# Mutational analysis of a nanobody against a DNA-binding helix-turn-helix protein

The target is a DNA-binding helix-turn-helix protein: MDNVKFSLAAARVNAGYTQAEVAKMLHKTPQTIVNWENGRSPIDTANFVFLCELYKVPQSFIFVPSKST

The starting nanobody, numbered sequentially along its chain, is: QVQLQESGGGLVQAGDSLRLSCAASGRTSSYFSMGWFRQAPGKEREFVAGINATGRITHYADFVKGRFTISRDNVKNTVYLQMNSLKPEDTAVYYCAAKYFILEIGNPNGLQYWGQGTQVTVSS

Here is the predicted structure of the unmutated complex.
Amino acid sequence: MDNVKFSLAAARVNAGYTQAEVAKMLHKTPQTIVNWENGRSPIDTANFVFLCELYKVPQSFIFVPSKST
Amino acid sequence: QVQLQESGGGLVQAGDSLRLSCAASGRTSSYFSMGWFRQAPGKEREFVAGINATGRITHYADFVKGRFTISRDNVKNTVYLQMNSLKPEDTAVYYCAAKYFILEIGNPNGLQYWGQGTQVTVSS
């Protein structure tokens, strides 16, 4: 387990949320969640931290597909 | 550093109910999916029920048929198995198990932590 990272989408599905549910909680569109998960848009640190807490997954377990700076 | 302690087993009559508890120590409420397995004498350990870390996803073995309910209290770091309409066939040692992701909770291979078990005996 400690050598395996999960996609943002896998973490969401494992936590039991749809993209639409997550979008509603963040006051975003479902397309925003889709774009974060497929790497079309970078996810900011604040939203990433929020999602990891929501999904109950350590941040270190998640591989984010887009580069971050 | 997860330790699991089951409780709530005992001797009951067919048709009775029991509630098993599995208390987890450490920071298990934030990250672990948890589940219950059972092993009757002379049989292989079999999956009973599982619940993910958020509590939003549950899975049950087919033999449960709505008689058992898994739930969790993340403030107490405890997972419960409410067992109703117990049958003599439910007699077994019940084990609590924990793993980071629910996807593998029904597979005893790859499970990360196990409790020591609690005996449930159902007489007819």

All structures and effects described here are computational predictions, untested by experiment.

## 1. Tyr31Gly/Ala53Gly

Mutating the nanobody to Tyr31Gly/Ala53Gly is predicted to diminish binding. Originally, Tyr31 in CDR1 rests against target Lys56, Val57 and Pro58, while Ala53 in CDR2 meets the same lysine. The mutant cannot be placed reliably, perhaps because glycine removes packing surface and loosens both loops. The starting nanobody remains the template, the best design so far.

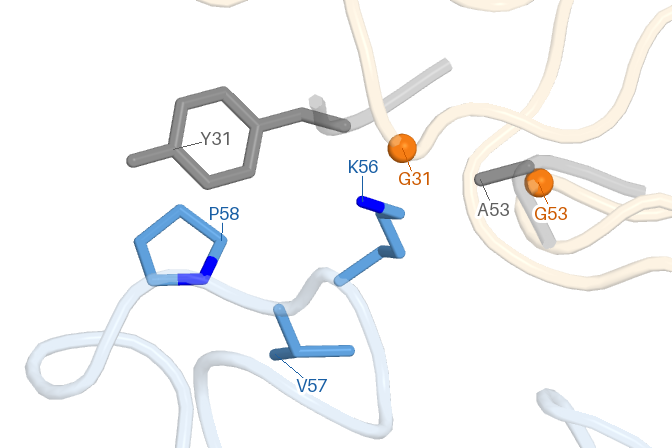
Tyr31Gly/Ala53Gly, with old side chains in gray, new in orange, and target Lys56, Val57 and Pro58 in blue. Each close-up shows one of several predicted models, with close polar atoms joined by dashes; only those that persist from model to model count as bonds in the text.

## 2. Ser29Asn/Ser30Leu/Arg56Asn

Ser29Asn/Ser30Leu/Arg56Asn gives a predicted loss, with no dependable binding geometry. The CDR1 serines contribute little contact, whereas Arg56 in CDR2 lies along target Gly16 and Tyr17, hydrogen-bonds to the Gly16 backbone and forms a salt bridge with Glu21. A short, neutral asparagine probably cannot replace these interactions.

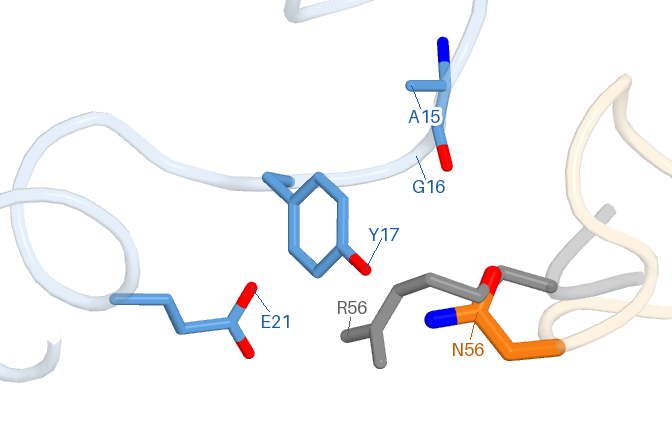
Arg56Asn beside target Gly16, Tyr17 and Glu21.

## 3. Tyr100Leu

Tyr100Leu in CDR3 leaves predicted binding essentially unchanged, and the template stands. Leucine packs against target Phe61 as tyrosine does, suggesting that this contact needs hydrophobic surface but no aromatic ring.

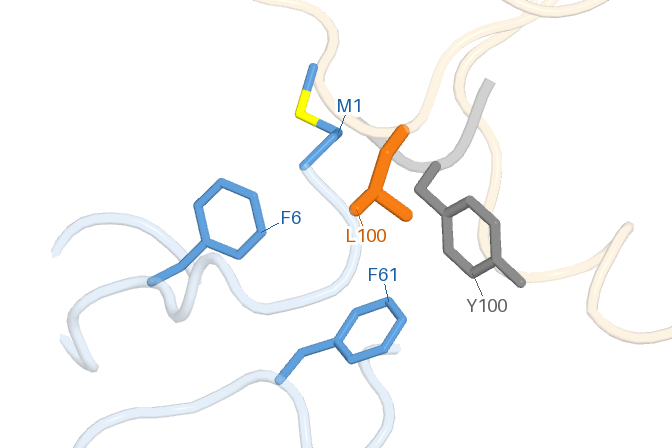
Tyr100Leu with target Phe6 and Phe61.

## 4. Tyr100Met/Phe101Val

Neither gain nor loss is predicted for Tyr100Met/Phe101Val, which is not adopted. Methionine maintains contact with target Phe61. At the next CDR3 position, valine preserves the packing on target Phe6 and Val57 but no longer reaches Asn14. Both positions appear to tolerate smaller hydrophobic residues.

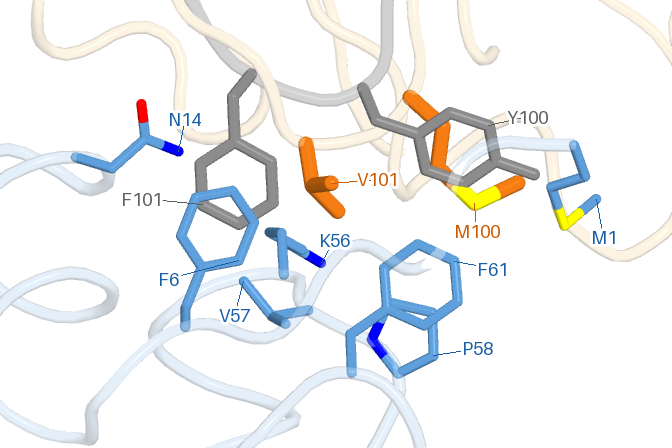
Tyr100Met/Phe101Val among target Phe6, Asn14, Val57 and Phe61.

## 5. Phe101Leu/Leu103Gly

With Phe101Leu/Leu103Gly, predicted binding stays level and the template is retained. Nanobody residue 101 exchanges target Phe6, Asn14 and Val57 for Phe61, and residue 103 loses a marginal contact with Asn14. Nanobody Ile57 and Ile102 now pack against that asparagine, which may compensate.

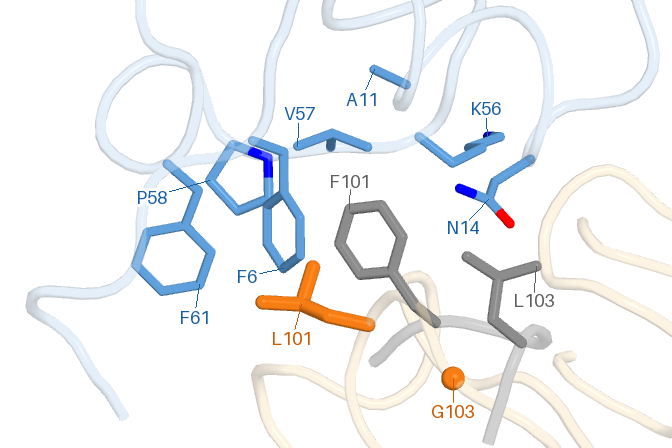
Phe101Leu/Leu103Gly near target Phe6, Asn14, Val57 and Phe61.

## 6. Ser29Glu/Arg56Gln/Leu103Tyr

Ser29Glu/Arg56Gln/Leu103Tyr is predicted to diminish binding and leaves the nanobody's placement uncertain. In the template, Ser29 has no lasting contact and Leu103 only grazes target Asn14. The likeliest cause is therefore neutral glutamine's inability to form the salt bridge with target Glu21.

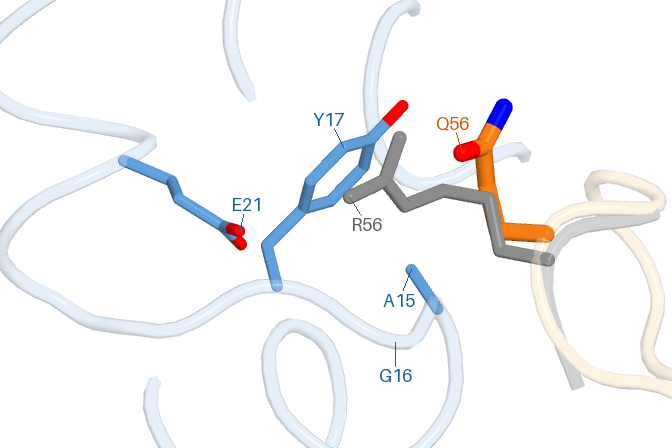
Arg56Gln alongside target Gly16, Tyr17 and Glu21.

## 7. Arg56Tyr/Phe101Leu/Ile102Leu

A predicted loss follows Arg56Tyr/Phe101Leu/Ile102Leu, and no reliable complex emerges. Tyrosine removes the charge facing target Glu21. The leucines reshape the CDR3 segment that covers target Phe6 and hydrogen-bonds through its backbone to Asn14. Since design 5 tolerates Phe101Leu, the other two mutations are more suspect.

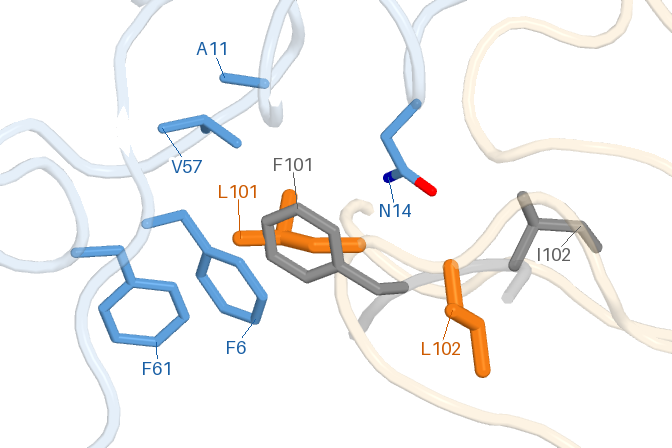
Phe101Leu/Ile102Leu with target Phe6, Asn14 and Val57.

## 8. Ser30Met/Tyr100Leu/Leu111Gln

Ser30Met/Tyr100Leu/Leu111Gln is predicted to boost binding and becomes the template. The contacts do not explain why: nanobody residue 30 still brushes target Lys56, residue 100 still meets target Phe61, and residue 111 in CDR3 still has no stable target partner. Tyr100Leu alone is neutral, which points to the other mutations or to the combination.

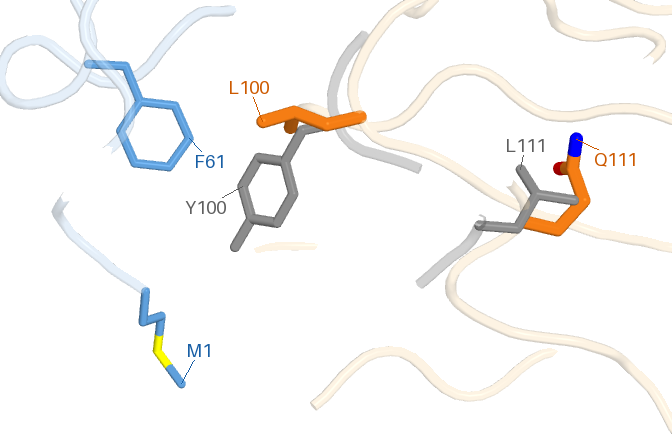
Tyr100Leu/Leu111Gln with target Met1 and Phe61.

## 9. Thr54Val/Arg56Ile/Leu100Ser

Thr54Val/Arg56Ile/Leu100Ser produces a large predicted loss. The new CDR2 side chains still pack on the target but, being nonpolar, forfeit the hydrogen bonds to its Ala15 and Gly16 backbone and the salt bridge to Glu21. Ser100 loses hold of target Phe61. The nanobody also shifts, and its Ile102 gains packing on target Phe6 while losing the backbone bond to Asn14. Packing seems a poor substitute for these polar interactions.

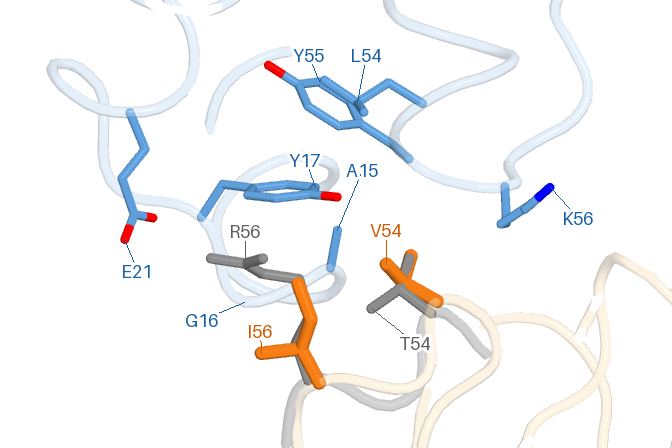
Thr54Val/Arg56Ile against target Ala15, Gly16, Tyr17 and Glu21.

## 10. Met30Phe/Leu103Ala

Met30Phe/Leu103Ala makes no appreciable difference to predicted binding and is set aside. Both positions remain peripheral, skimming target Lys56 and Asn14 respectively. Elsewhere, nanobody Leu100 gains contact with target Phe6 while nanobody Thr54 parts from target Tyr55, changes that may offset each other.

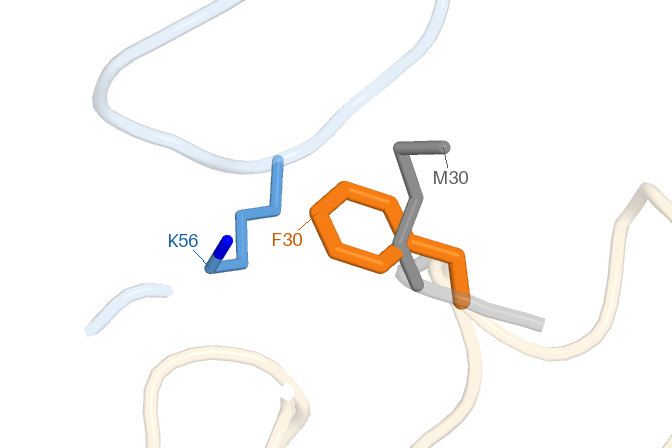
Met30Phe beside target Lys56.

## 11. Met30Ser/Lys99Leu/Phe101Asn

Met30Ser/Lys99Leu/Phe101Asn is predicted to diminish binding sharply, with no trustworthy placement. In the template, Met30 is marginal and Lys99 in CDR3 has no persistent contact, but Phe101 rests on target Phe6. Setting polar asparagine against that ring is a plausible cause, given that designs with Val101 or Leu101 hold level.

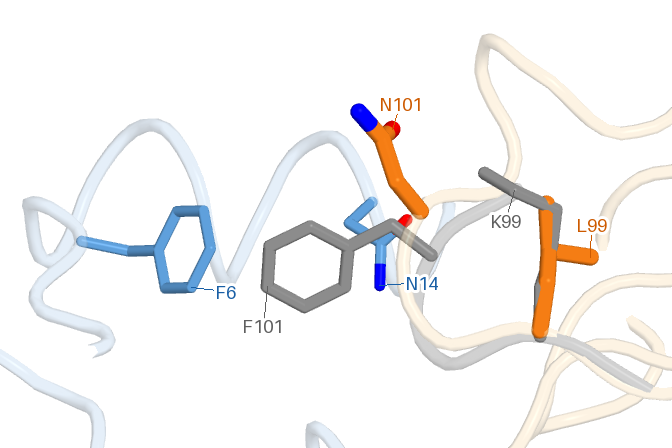
Lys99Leu/Phe101Asn overlaid on the template's pose, with target Phe6 and Asn14.

## 12. Tyr31Ser/Gly106Arg

Tyr31Ser/Gly106Arg brings a predicted gain, and both mutations enter the template. Residue 31 trades its packing on target Lys56, Val57 and Pro58 for a hydrogen bond to the Lys56 backbone, which a small hydroxyl side chain can approach closely. Nanobody Thr28 and Leu100 gain contacts with target Phe61 and Phe6 respectively. Residue 106 in CDR3 has no stable contact before or after, so serine is the more evident explanation, although it is not tested alone.

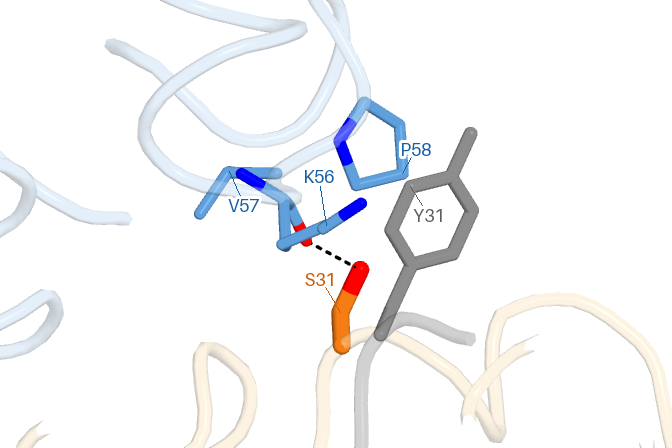
Tyr31Ser next to target Lys56, Val57 and Pro58.

## 13. Thr28Ile/Ala53Trp/Leu100Tyr

For Thr28Ile/Ala53Trp/Leu100Tyr, the predicted loss is large and the binding geometry unresolved. In the template, Thr28 and Leu100 share target Phe61, Leu100 also meets Phe6, and Ala53 lightly touches target Lys56. All three replacements are bulkier, tryptophan especially, so crowding is a reasonable inference.

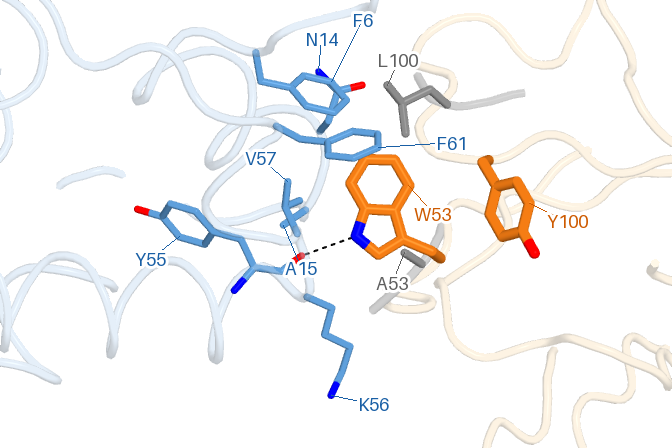
Ala53Trp/Leu100Tyr among target Phe6, Lys56 and Phe61.

## 14. Met30Phe

On its own, Met30Phe is predicted to diminish binding. Phenylalanine keeps the faint contact with target Lys56 and adds another with Pro58, against which nanobody Thr28 now also packs. These contacts do not account for the loss. The mutation is part of the neutral design 10, so its effect may depend on the surrounding sequence.

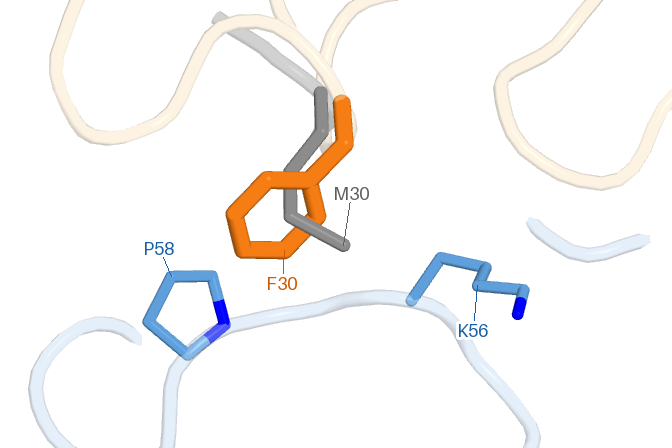
Met30Phe near target Lys56 and Pro58.

## 15. Thr28Ser/Phe101Tyr/Ile102Val

Thr28Ser/Phe101Tyr/Ile102Val incurs a steep predicted loss. Where Phe101 meets target Val4 and Phe6, tyrosine spreads over Phe6, Val57, Pro58 and Phe61. However, Ser28 releases target Phe61, Leu100 leaves target Phe6, and Val102 scarcely reaches target Asn14, losing isoleucine's packing and backbone hydrogen bond. Broader contact at one position apparently fails to repay these losses.

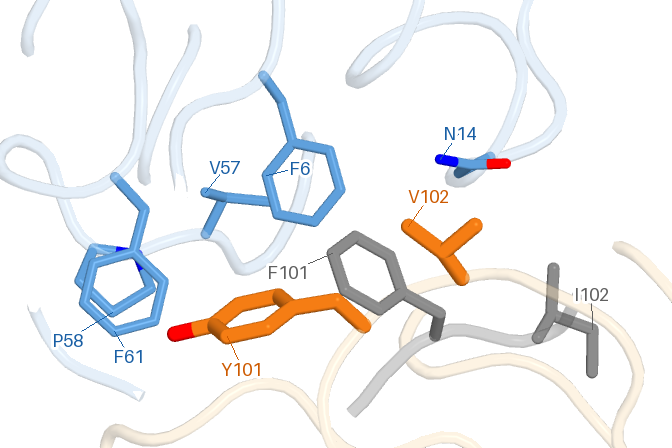
Phe101Tyr/Ile102Val with target Phe6, Asn14, Val57, Pro58 and Phe61, the template overlaid on the new pose.

## 16. Ser31Asn/Arg56Lys/Leu100Ile

Ser31Asn/Arg56Lys/Leu100Ile is predicted to diminish binding greatly, and the complex is poorly defined. Asparagine may not reproduce serine's bond to the target Lys56 backbone, and β-branched isoleucine may fit target Phe6 and Phe61 less well. Lysine keeps the charge but lacks the guanidinium group that could help arginine engage target Gly16 and Glu21 together. These effects cannot be separated.

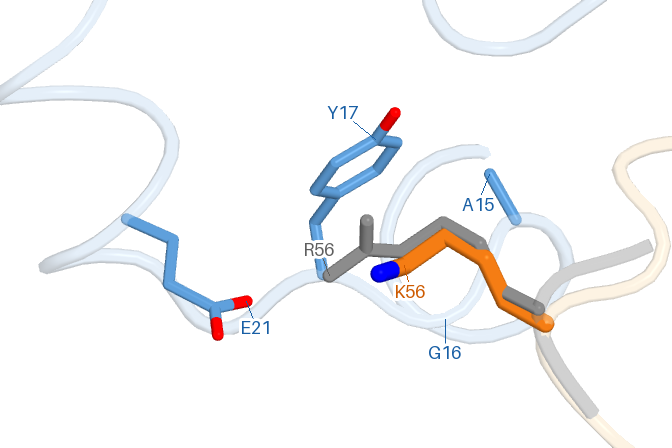
Arg56Lys with target Gly16, Tyr17 and Glu21.

## 17. Lys99Ala

Lys99Ala is predicted to boost binding and is carried forward. Neither side chain makes sustained contact with the target, so the interface offers no direct explanation. Removing a long, charged side chain may help the adjoining CDR3 residues settle.

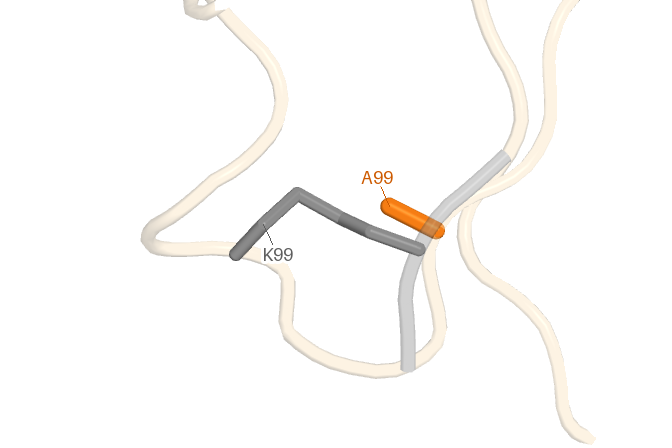
Lys99Ala, with no target residue close enough to be drawn.

## The final design and what the predictions favor

Design 17 is the best overall, with a confidently modelled interface and a large predicted gain over the starting nanobody. It carries Ser30Met/Tyr31Ser/Lys99Ala/Tyr100Leu/Gly106Arg/Leu111Gln.

Its sequence is: QVQLQESGGGLVQAGDSLRLSCAASGRTSMSFSMGWFRQAPGKEREFVAGINATGRITHYADFVKGRFTISRDNVKNTVYLQMNSLKPEDTAVYYCAAALFILEIRNPNGQQYWGQGTQVTVSS

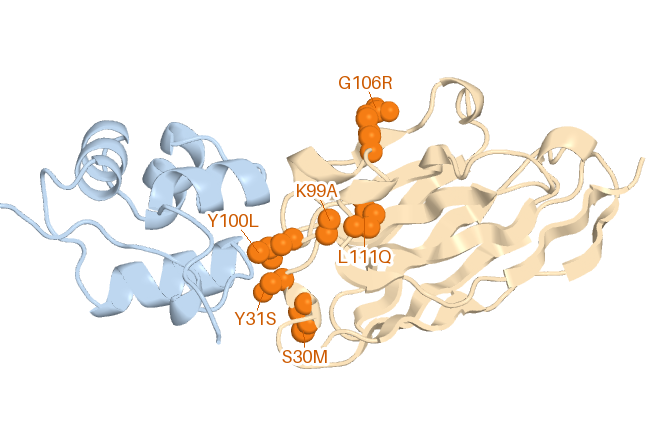
The final complex, with the target in pale blue, the nanobody in pale orange and mutated side chains as orange spheres.

The predictions favor polar side chains that hydrogen-bond to the target's backbone: nanobody Ser31 to target Lys56, Asn52 to Asn14 and Ala15, Thr54 to Ala15, and Arg56 to Gly16. The arginine also pairs with target Glu21, and every design replacing it shows a predicted loss, although always alongside other mutations.

In CDR3, they favor hydrophobic residues at positions 100 to 102. Leu100 covers target Lys5, Phe6 and Phe61, Phe101 meets Lys5 and Phe6, and Ile102 rests on Asn14, to which the backbones of Leu100 and Ile102 both hydrogen-bond. Nanobody Thr28 and Ile57 add packing on target Phe61 and Gly16 respectively. Outside the main contacts, alanine is preferred to lysine at 99 and, in the later template, methionine to phenylalanine at 30.

On the evidence of combined mutations, the predictions argue against stripping the polar groups from nanobody positions 54 and 56, placing small polar residues at 100 or 101, introducing glycine or tryptophan at 53, and disturbing the backbone bond from Ile102 to target Asn14.